Biochemist: The target is UPF0122 protein DHG49_02870, from Eubacteriales.

Target sequence: MDAKIDAMEITRLKDVYGALLTDRQAEMLSLFYDFDNSLSEIAEQYGVSRQAVRDVIERAKVQLAELEVKLGFAKKIAETLEICKRLRTSYRERDDAAALAETLEAVWEKKNGIVFGTQ

Starting binder: MSLDEKIEEYLDALEDGDEDAAFEAFADAFGYDVDDPDEDEEDLKILRVQQKTQELAARRASRDYGFSVREIAYIVVKADAQAN

Here is the predicted structure of the unmutated complex.
């Protein structure tokens, strides 16, 4: 909805899942979101229409969202960092170690999607 | 090798900068043989993303909050591997 929020989310998901996109998808996303190229500039580079570039980018965004629904890796990173932040801003180092083990185990004990829960 | 020994091998390779050895050991901890032609290539790609995700989390925790990269990575990998 908000273009700034969309760009931040796409960059975050691309950092995690970019290797699972096609090279074309990953490059077009990077040109558009990281390098601020226009659709017209990307289209000229690839010899295709602006609509074709938009379609590739929108499909890539859908795939990133679907990967996060399945795997949850970006969420696990965020939860891990939030736990670390709270422990370091409020706690002693020895108490941090015990709390770290217990809380991070809960985050990462969840079954990873396709790799281990392929059904 | 025990799971703890496999994780230590992974972390040693990671600290040495040997990315192929690190992924091979990581995959072994999760029951995958990267050299087996029968392993699903898509599963191995996802597993590599998983490994990089856990490394990223540990490095950011160290960078931003001063935790040991090795300690975070150990806890995370062990919990993840035991759940499966």

Structural biologist: The structures and the changes in binding are all computed predictions, not measurements.

Biochemist: What do the binder mutations Q54D and N84Y do?

Structural biologist: Gln54 in helix 3 rests on target Trp108, and Asn84 grazes target Lys111 and Asn112. Predicted binding is essentially unchanged, so the starting design remains the reference. Neither new residue holds a steady contact, suggesting that the original contacts contribute little.

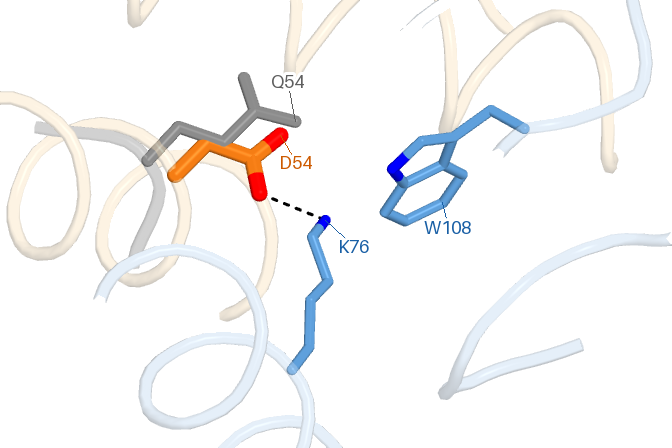
Q54D near target Lys76 and Trp108, with the old side chain gray, the new one orange and target residues blue. The close-ups each come from a single predicted structure, whose polar contacts are dashed; the text follows the consensus of the predictions, so the two can differ.

Biochemist: And K52R with F67Y?

Structural biologist: Lys52 has no steady partner, while Phe67, in a loop, lies against target Cys84, Arg88 and Leu100. This variant comes out ahead in the prediction and becomes the reference. Tyr67 keeps the ring's contacts, and Arg52 hydrogen-bonds to the backbone of target Asp15. Arginine's longer reach may help, though either mutation could be responsible.

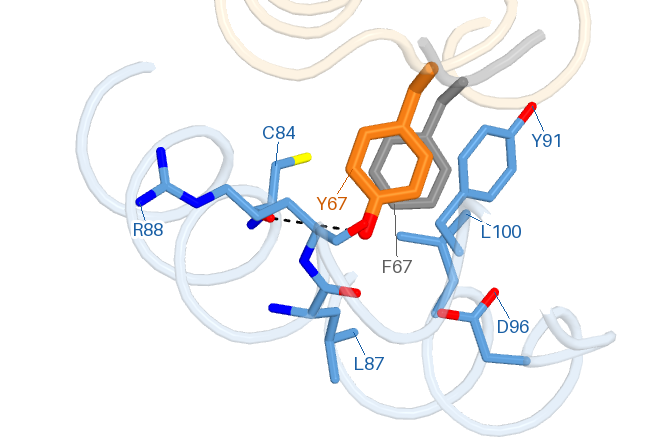
F67Y with target Cys84, Arg88, Asp96 and Leu100.

Biochemist: How about Y67D and E71V?

Structural biologist: Tyr67 covers that same patch, and Glu71 in helix 4 leans on target Leu100. Predicted binding is much weaker. Asp67 only brushes target Cys84 and Val71 loses steady contact, so the shorter side chains probably leave Leu100 poorly covered.

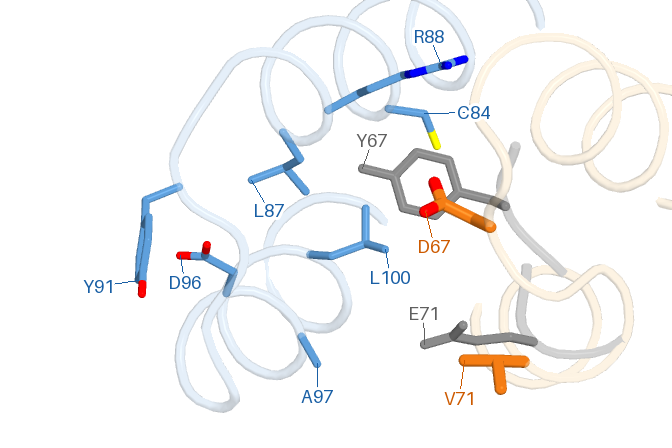
Y67D and E71V near target Cys84, Arg88 and Leu100.

Biochemist: What happens with R52E and I72V?

Structural biologist: Arg52 bonds to target Asp15, and Ile72 nestles against target Leu100 and Leu104. The variant scores below the reference. Glu52 loses the bond and may be repelled by the aspartate, while Val72, a carbon smaller, scarcely reaches the leucines.

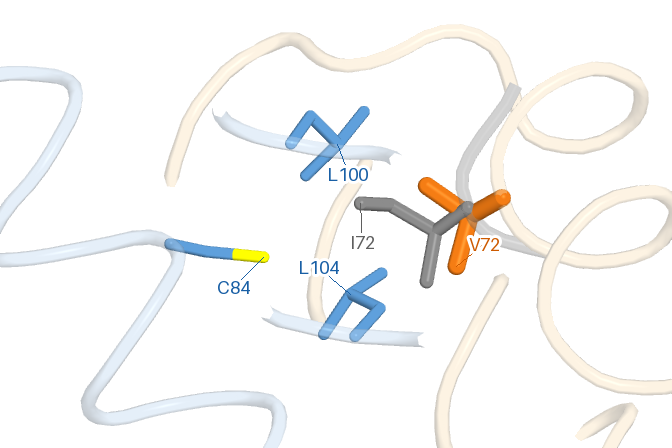
I72V with target Cys84, Leu100 and Leu104.

Biochemist: And K45S with E71D?

Structural biologist: Lys45 skims target Leu20, and Glu71 rests on target Leu100. The pair is predicted to be strongly deleterious. Ser45 still skims Leu20, but Asp71 has no steady partner. Since aspartate keeps the charge, glutamate's extra length may be what matters, although K45S could contribute.

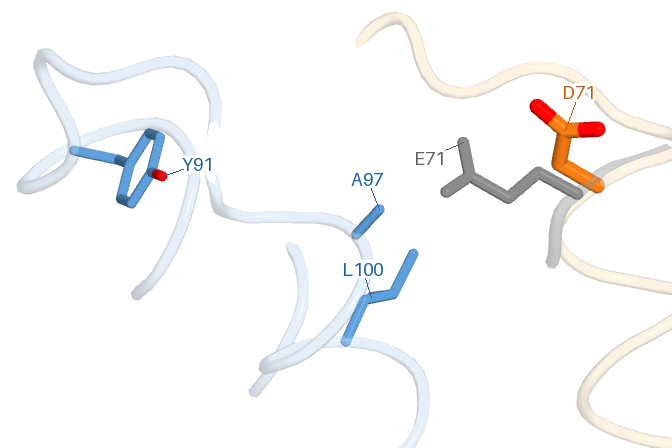
E71D near target Tyr91, Ala97 and Leu100.

Biochemist: What about V76I and D80E?

Structural biologist: Val76 and Asp80, both in helix 4, touch target Trp108. Predicted binding is improved, and both mutations enter the reference. The new residues keep that contact, and binder Ala57 and Ala79 now meet the ring as Gln54 leaves it. The added carbons may enclose the tryptophan more snugly.

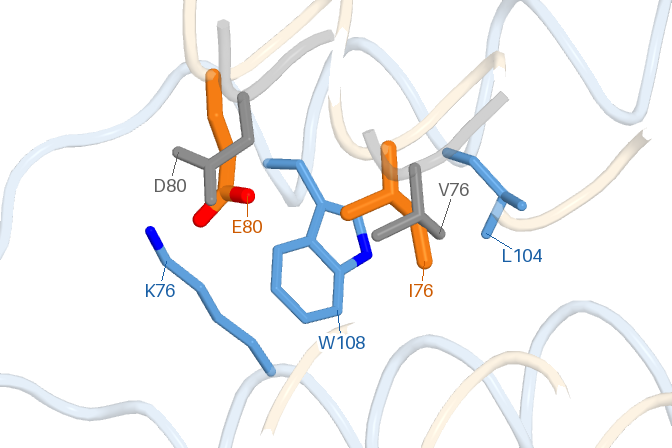
V76I and D80E with target Lys76, Leu104 and Trp108.

Biochemist: How do R52L and A79I fare?

Structural biologist: Arg52 holds the backbone of target Asp15, and Ala79 sits against target Glu105 and Trp108. The variant comes out far behind in the prediction. Ile79 additionally reaches target Leu104 and Glu109, but Leu52 has no steady contact. Binder Val49 and Leu56 also leave target Val16, and Tyr67 loses a hydrogen bond the reference makes to target Asp96. These losses may outweigh the added packing.

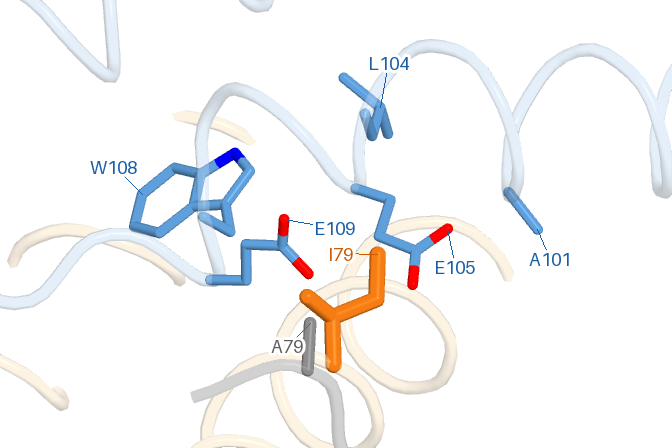
A79I with target Leu104, Glu105, Trp108 and Glu109.

Biochemist: And R52Y, R60D and Y67F together?

Structural biologist: Both arginines engage target Asp15, Arg60 through a salt bridge, and Tyr67 bonds to target Asp96. Predicted binding is reduced. Tyr52 makes only glancing contact, Asp60 keeps its packing on target Leu81 without the bridge, and Phe67 still packs but lacks the hydroxyl. Losing these polar links is the likely cost.

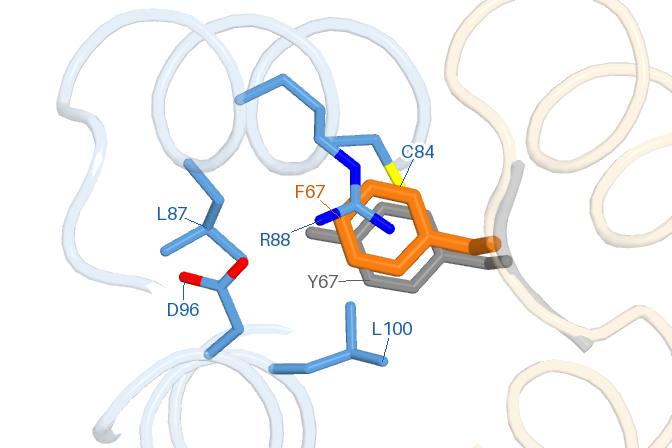
Y67F with target Cys84, Leu87, Arg88, Asp96 and Leu100.

Biochemist: What do I76T and E80D do?

Structural biologist: Ile76 and Glu80 both lie on target Trp108. The pair is predicted to be about neutral, leaving the reference as it is. Both replacements retain that contact, and Thr76 adds target Leu104. So side-chain size alone cannot explain the earlier gain at these positions.

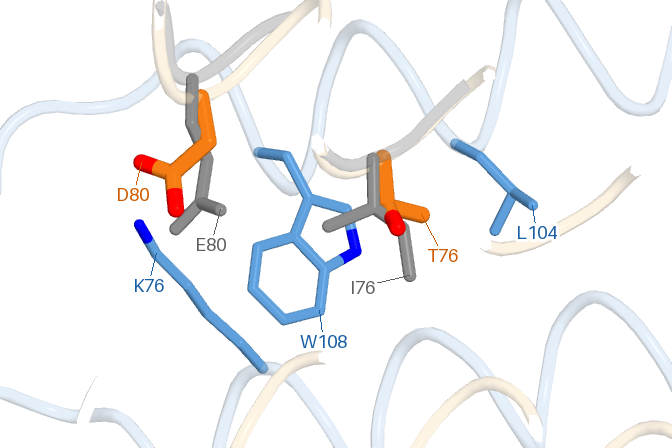
I76T and E80D with target Lys76, Leu104 and Trp108.

Biochemist: How about R60F, Y67E and Q82K?

Structural biologist: Arg60 pairs with target Asp15, Tyr67 spans target Cys84, Arg88, Asp96 and Leu100, and Gln82 has no steady partner. The variant scores far below the reference. Its placement on the target is too uncertain to read contacts from, though removing both a salt bridge and a well-packed ring is a plausible cause.

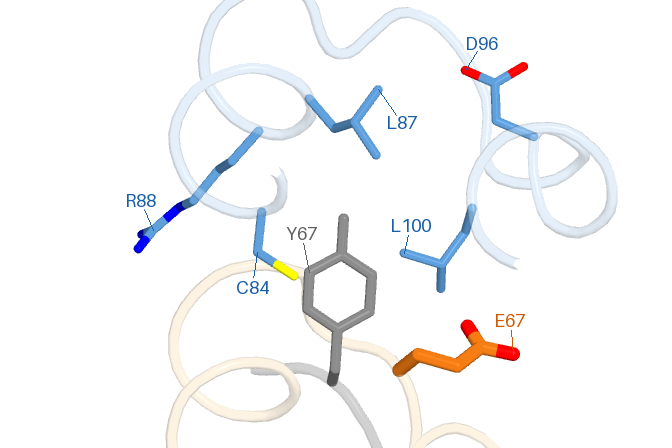
Y67E with target Cys84, Arg88, Asp96 and Leu100.

Biochemist: And Y65E with I76L?

Structural biologist: Tyr65 lies across target Leu81, Cys84 and Lys85, with a backbone hydrogen bond to target Arg88, while Ile76 touches target Trp108. Predicted binding is weaker. Glu65 keeps the bond but lets go of Leu81, and Leu76 keeps Trp108 and adds target Leu104. The missing ring over Leu81 seems the likelier cause.

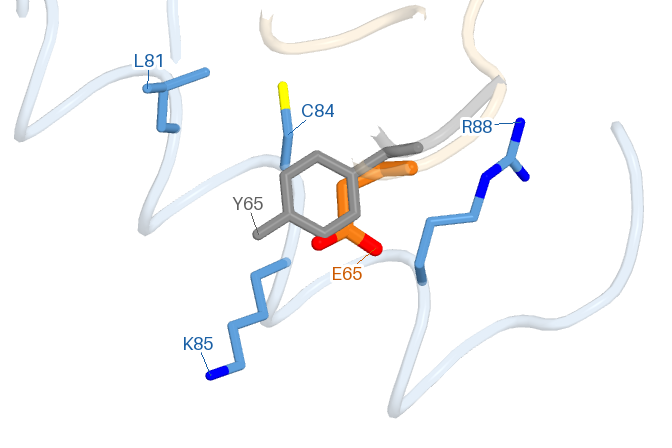
Y65E with target Leu81, Cys84, Lys85 and Arg88.

Biochemist: What happens with R52F, I75L and E80S?

Structural biologist: Arg52 bonds to target Asp15, Ile75 meets target Leu100, Ala101 and Leu104, and Glu80 rests on target Trp108. Predicted binding is greatly reduced. Leu75 keeps the same partners, and Ser80 trades its packing for a hydrogen bond to Trp108's backbone. Phe52 cannot make arginine's bond, and nearby helix 3 contacts loosen, which may account for part of the drop.

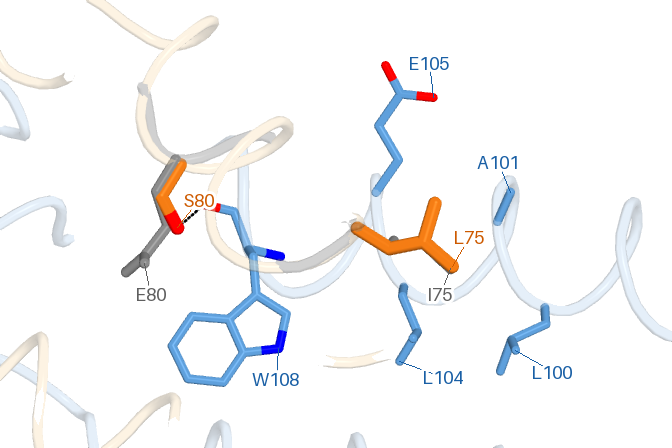
I75L and E80S with target Leu100, Ala101, Leu104 and Trp108.

Biochemist: What about Q50R, Q54H and S62A?

Structural biologist: Gln50 touches target Phe73, while Gln54 and Ser62 have no steady partners in the reference. The combination is predicted to be beneficial and becomes the new reference. His54 settles on target Trp108, Arg50 keeps Phe73 despite the like charge of nearby target Lys76, and Ala62 stays out of contact. Binder Glu80 gains a salt bridge to that lysine, and Ile76 reaches target Leu104. Ring-to-ring packing may help, but no mutation is isolated.

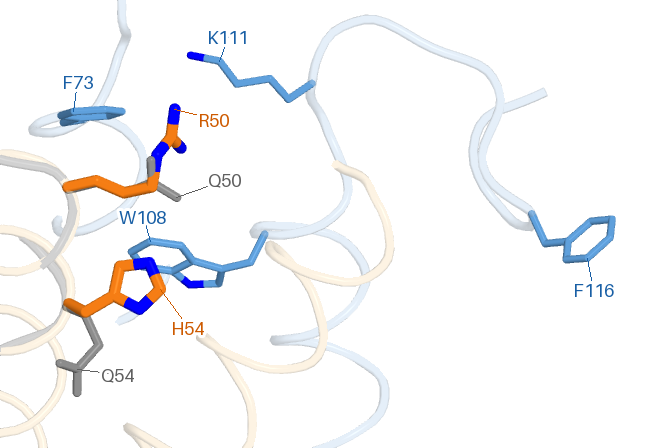
Q50R and Q54H with target Phe73, Trp108, Lys111 and Phe116.

Biochemist: And I46F with Y67Q?

Structural biologist: Ile46 touches target Leu71, and Tyr67 covers the patch between target Cys84 and Leu100. The variant comes out behind in the prediction. Phe46 adds target Leu20 and Phe116, but Gln67 retains only Cys84, and binder Glu71 slips off Leu100. Even an uncharged replacement seems unable to stand in for the ring.

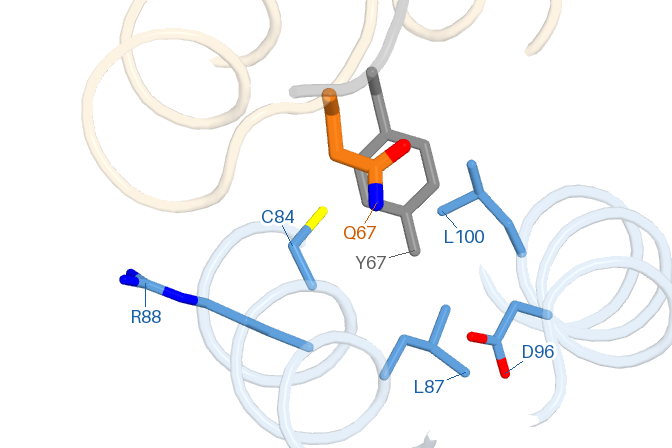
Y67Q with target Cys84, Arg88, Asp96 and Leu100.

Biochemist: How do R52D and A61V fare?

Structural biologist: Arg52 bonds to target Asp15, and Ala61 lightly touches target Leu81 and Cys84. The variant scores below the reference. Val61 fits against both and target Thr80, but Asp52 has no steady contact, and binder Leu56 leaves target Asp15 and Val16. An acid facing Asp15 probably costs more than the valine offers.

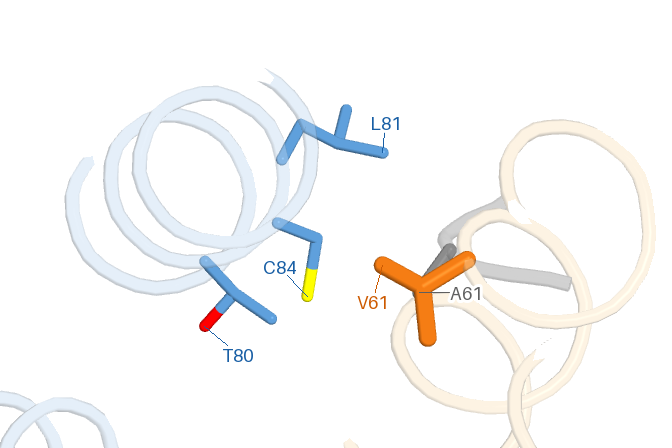
A61V with target Thr80, Leu81 and Cys84.

Biochemist: And T53I, E71L and E80L?

Structural biologist: Thr53 sits among target Phe73, Ile77 and Trp108. Glu71 touches target Leu100, and Glu80 touches target Trp108 and pairs with target Lys76. Predicted binding is far weaker, and no reliable binding arrangement emerges, so contacts cannot explain it. Leucine cannot form Glu80's salt bridge, but any of the mutations could be at fault.

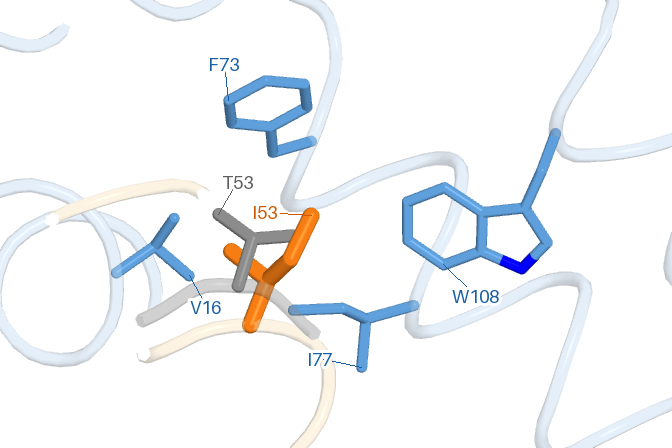
T53I with target Val16, Phe73, Ile77 and Trp108.

Biochemist: What do R50M and T53A do?

Structural biologist: Arg50 lies on target Phe73 near target Lys76, and Thr53 touches target Phe73, Ile77 and Trp108. Predicted binding is about unchanged, so the reference stays. Met50 removes the charge and adds target Phe116, while Ala53 loses Trp108. These effects may cancel.

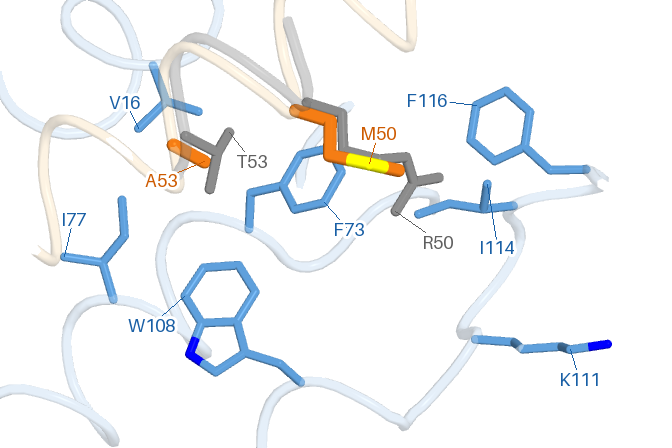
R50M and T53A with target Phe73, Ile77, Trp108 and Phe116.

Biochemist: Which design is best overall?

Structural biologist: The one carrying Q50R, K52R, Q54H, S62A, F67Y, V76I and D80E. It scores far above the starting design, with a confidently predicted interface.

Its sequence: MSLDEKIEEYLDALEDGDEDAAFEAFADAFGYDVDDPDEDEEDLKILRVRQRTHELAARRAARDYGYSVREIAYIIVKAEAQAN

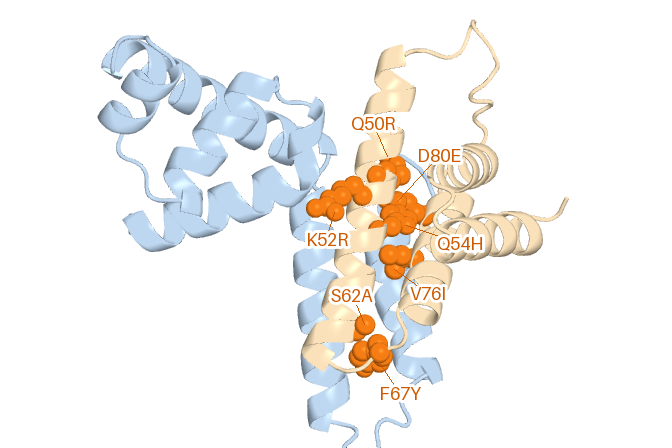
The final complex, with the target pale blue, the binder pale orange and side chains that differ from the start as orange spheres.

Biochemist: What does this target want from a binder?

Structural biologist: The predictions favor a hydrophobic core with polar links at its edges. Binder Ile46, Val49, Thr53 and Leu56 cover the surface formed by target Val16, Leu20, Leu71, Phe73 and Ile77, while Ile72 and Ile75 cover target Leu100 and Leu104. Aromatic rings suit binder positions 65 and 67, with Tyr67 also bonding to target Asp96. Arg52 and Arg60 complement target Asp15, and Glu71 is long enough to reach target Leu100. Around target Trp108, the best design uses His54, Ile76, Ala79 and Glu80, though positions 54, 76 and 80 tolerate some variation.

The predictions disfavor variants that replace Arg52 with an acid or a hydrophobic residue, remove either ring, replace Glu71 or shorten Ile72, and extra packing elsewhere does not rescue them. Because mutations always come in groups, each of these preferences is an inference.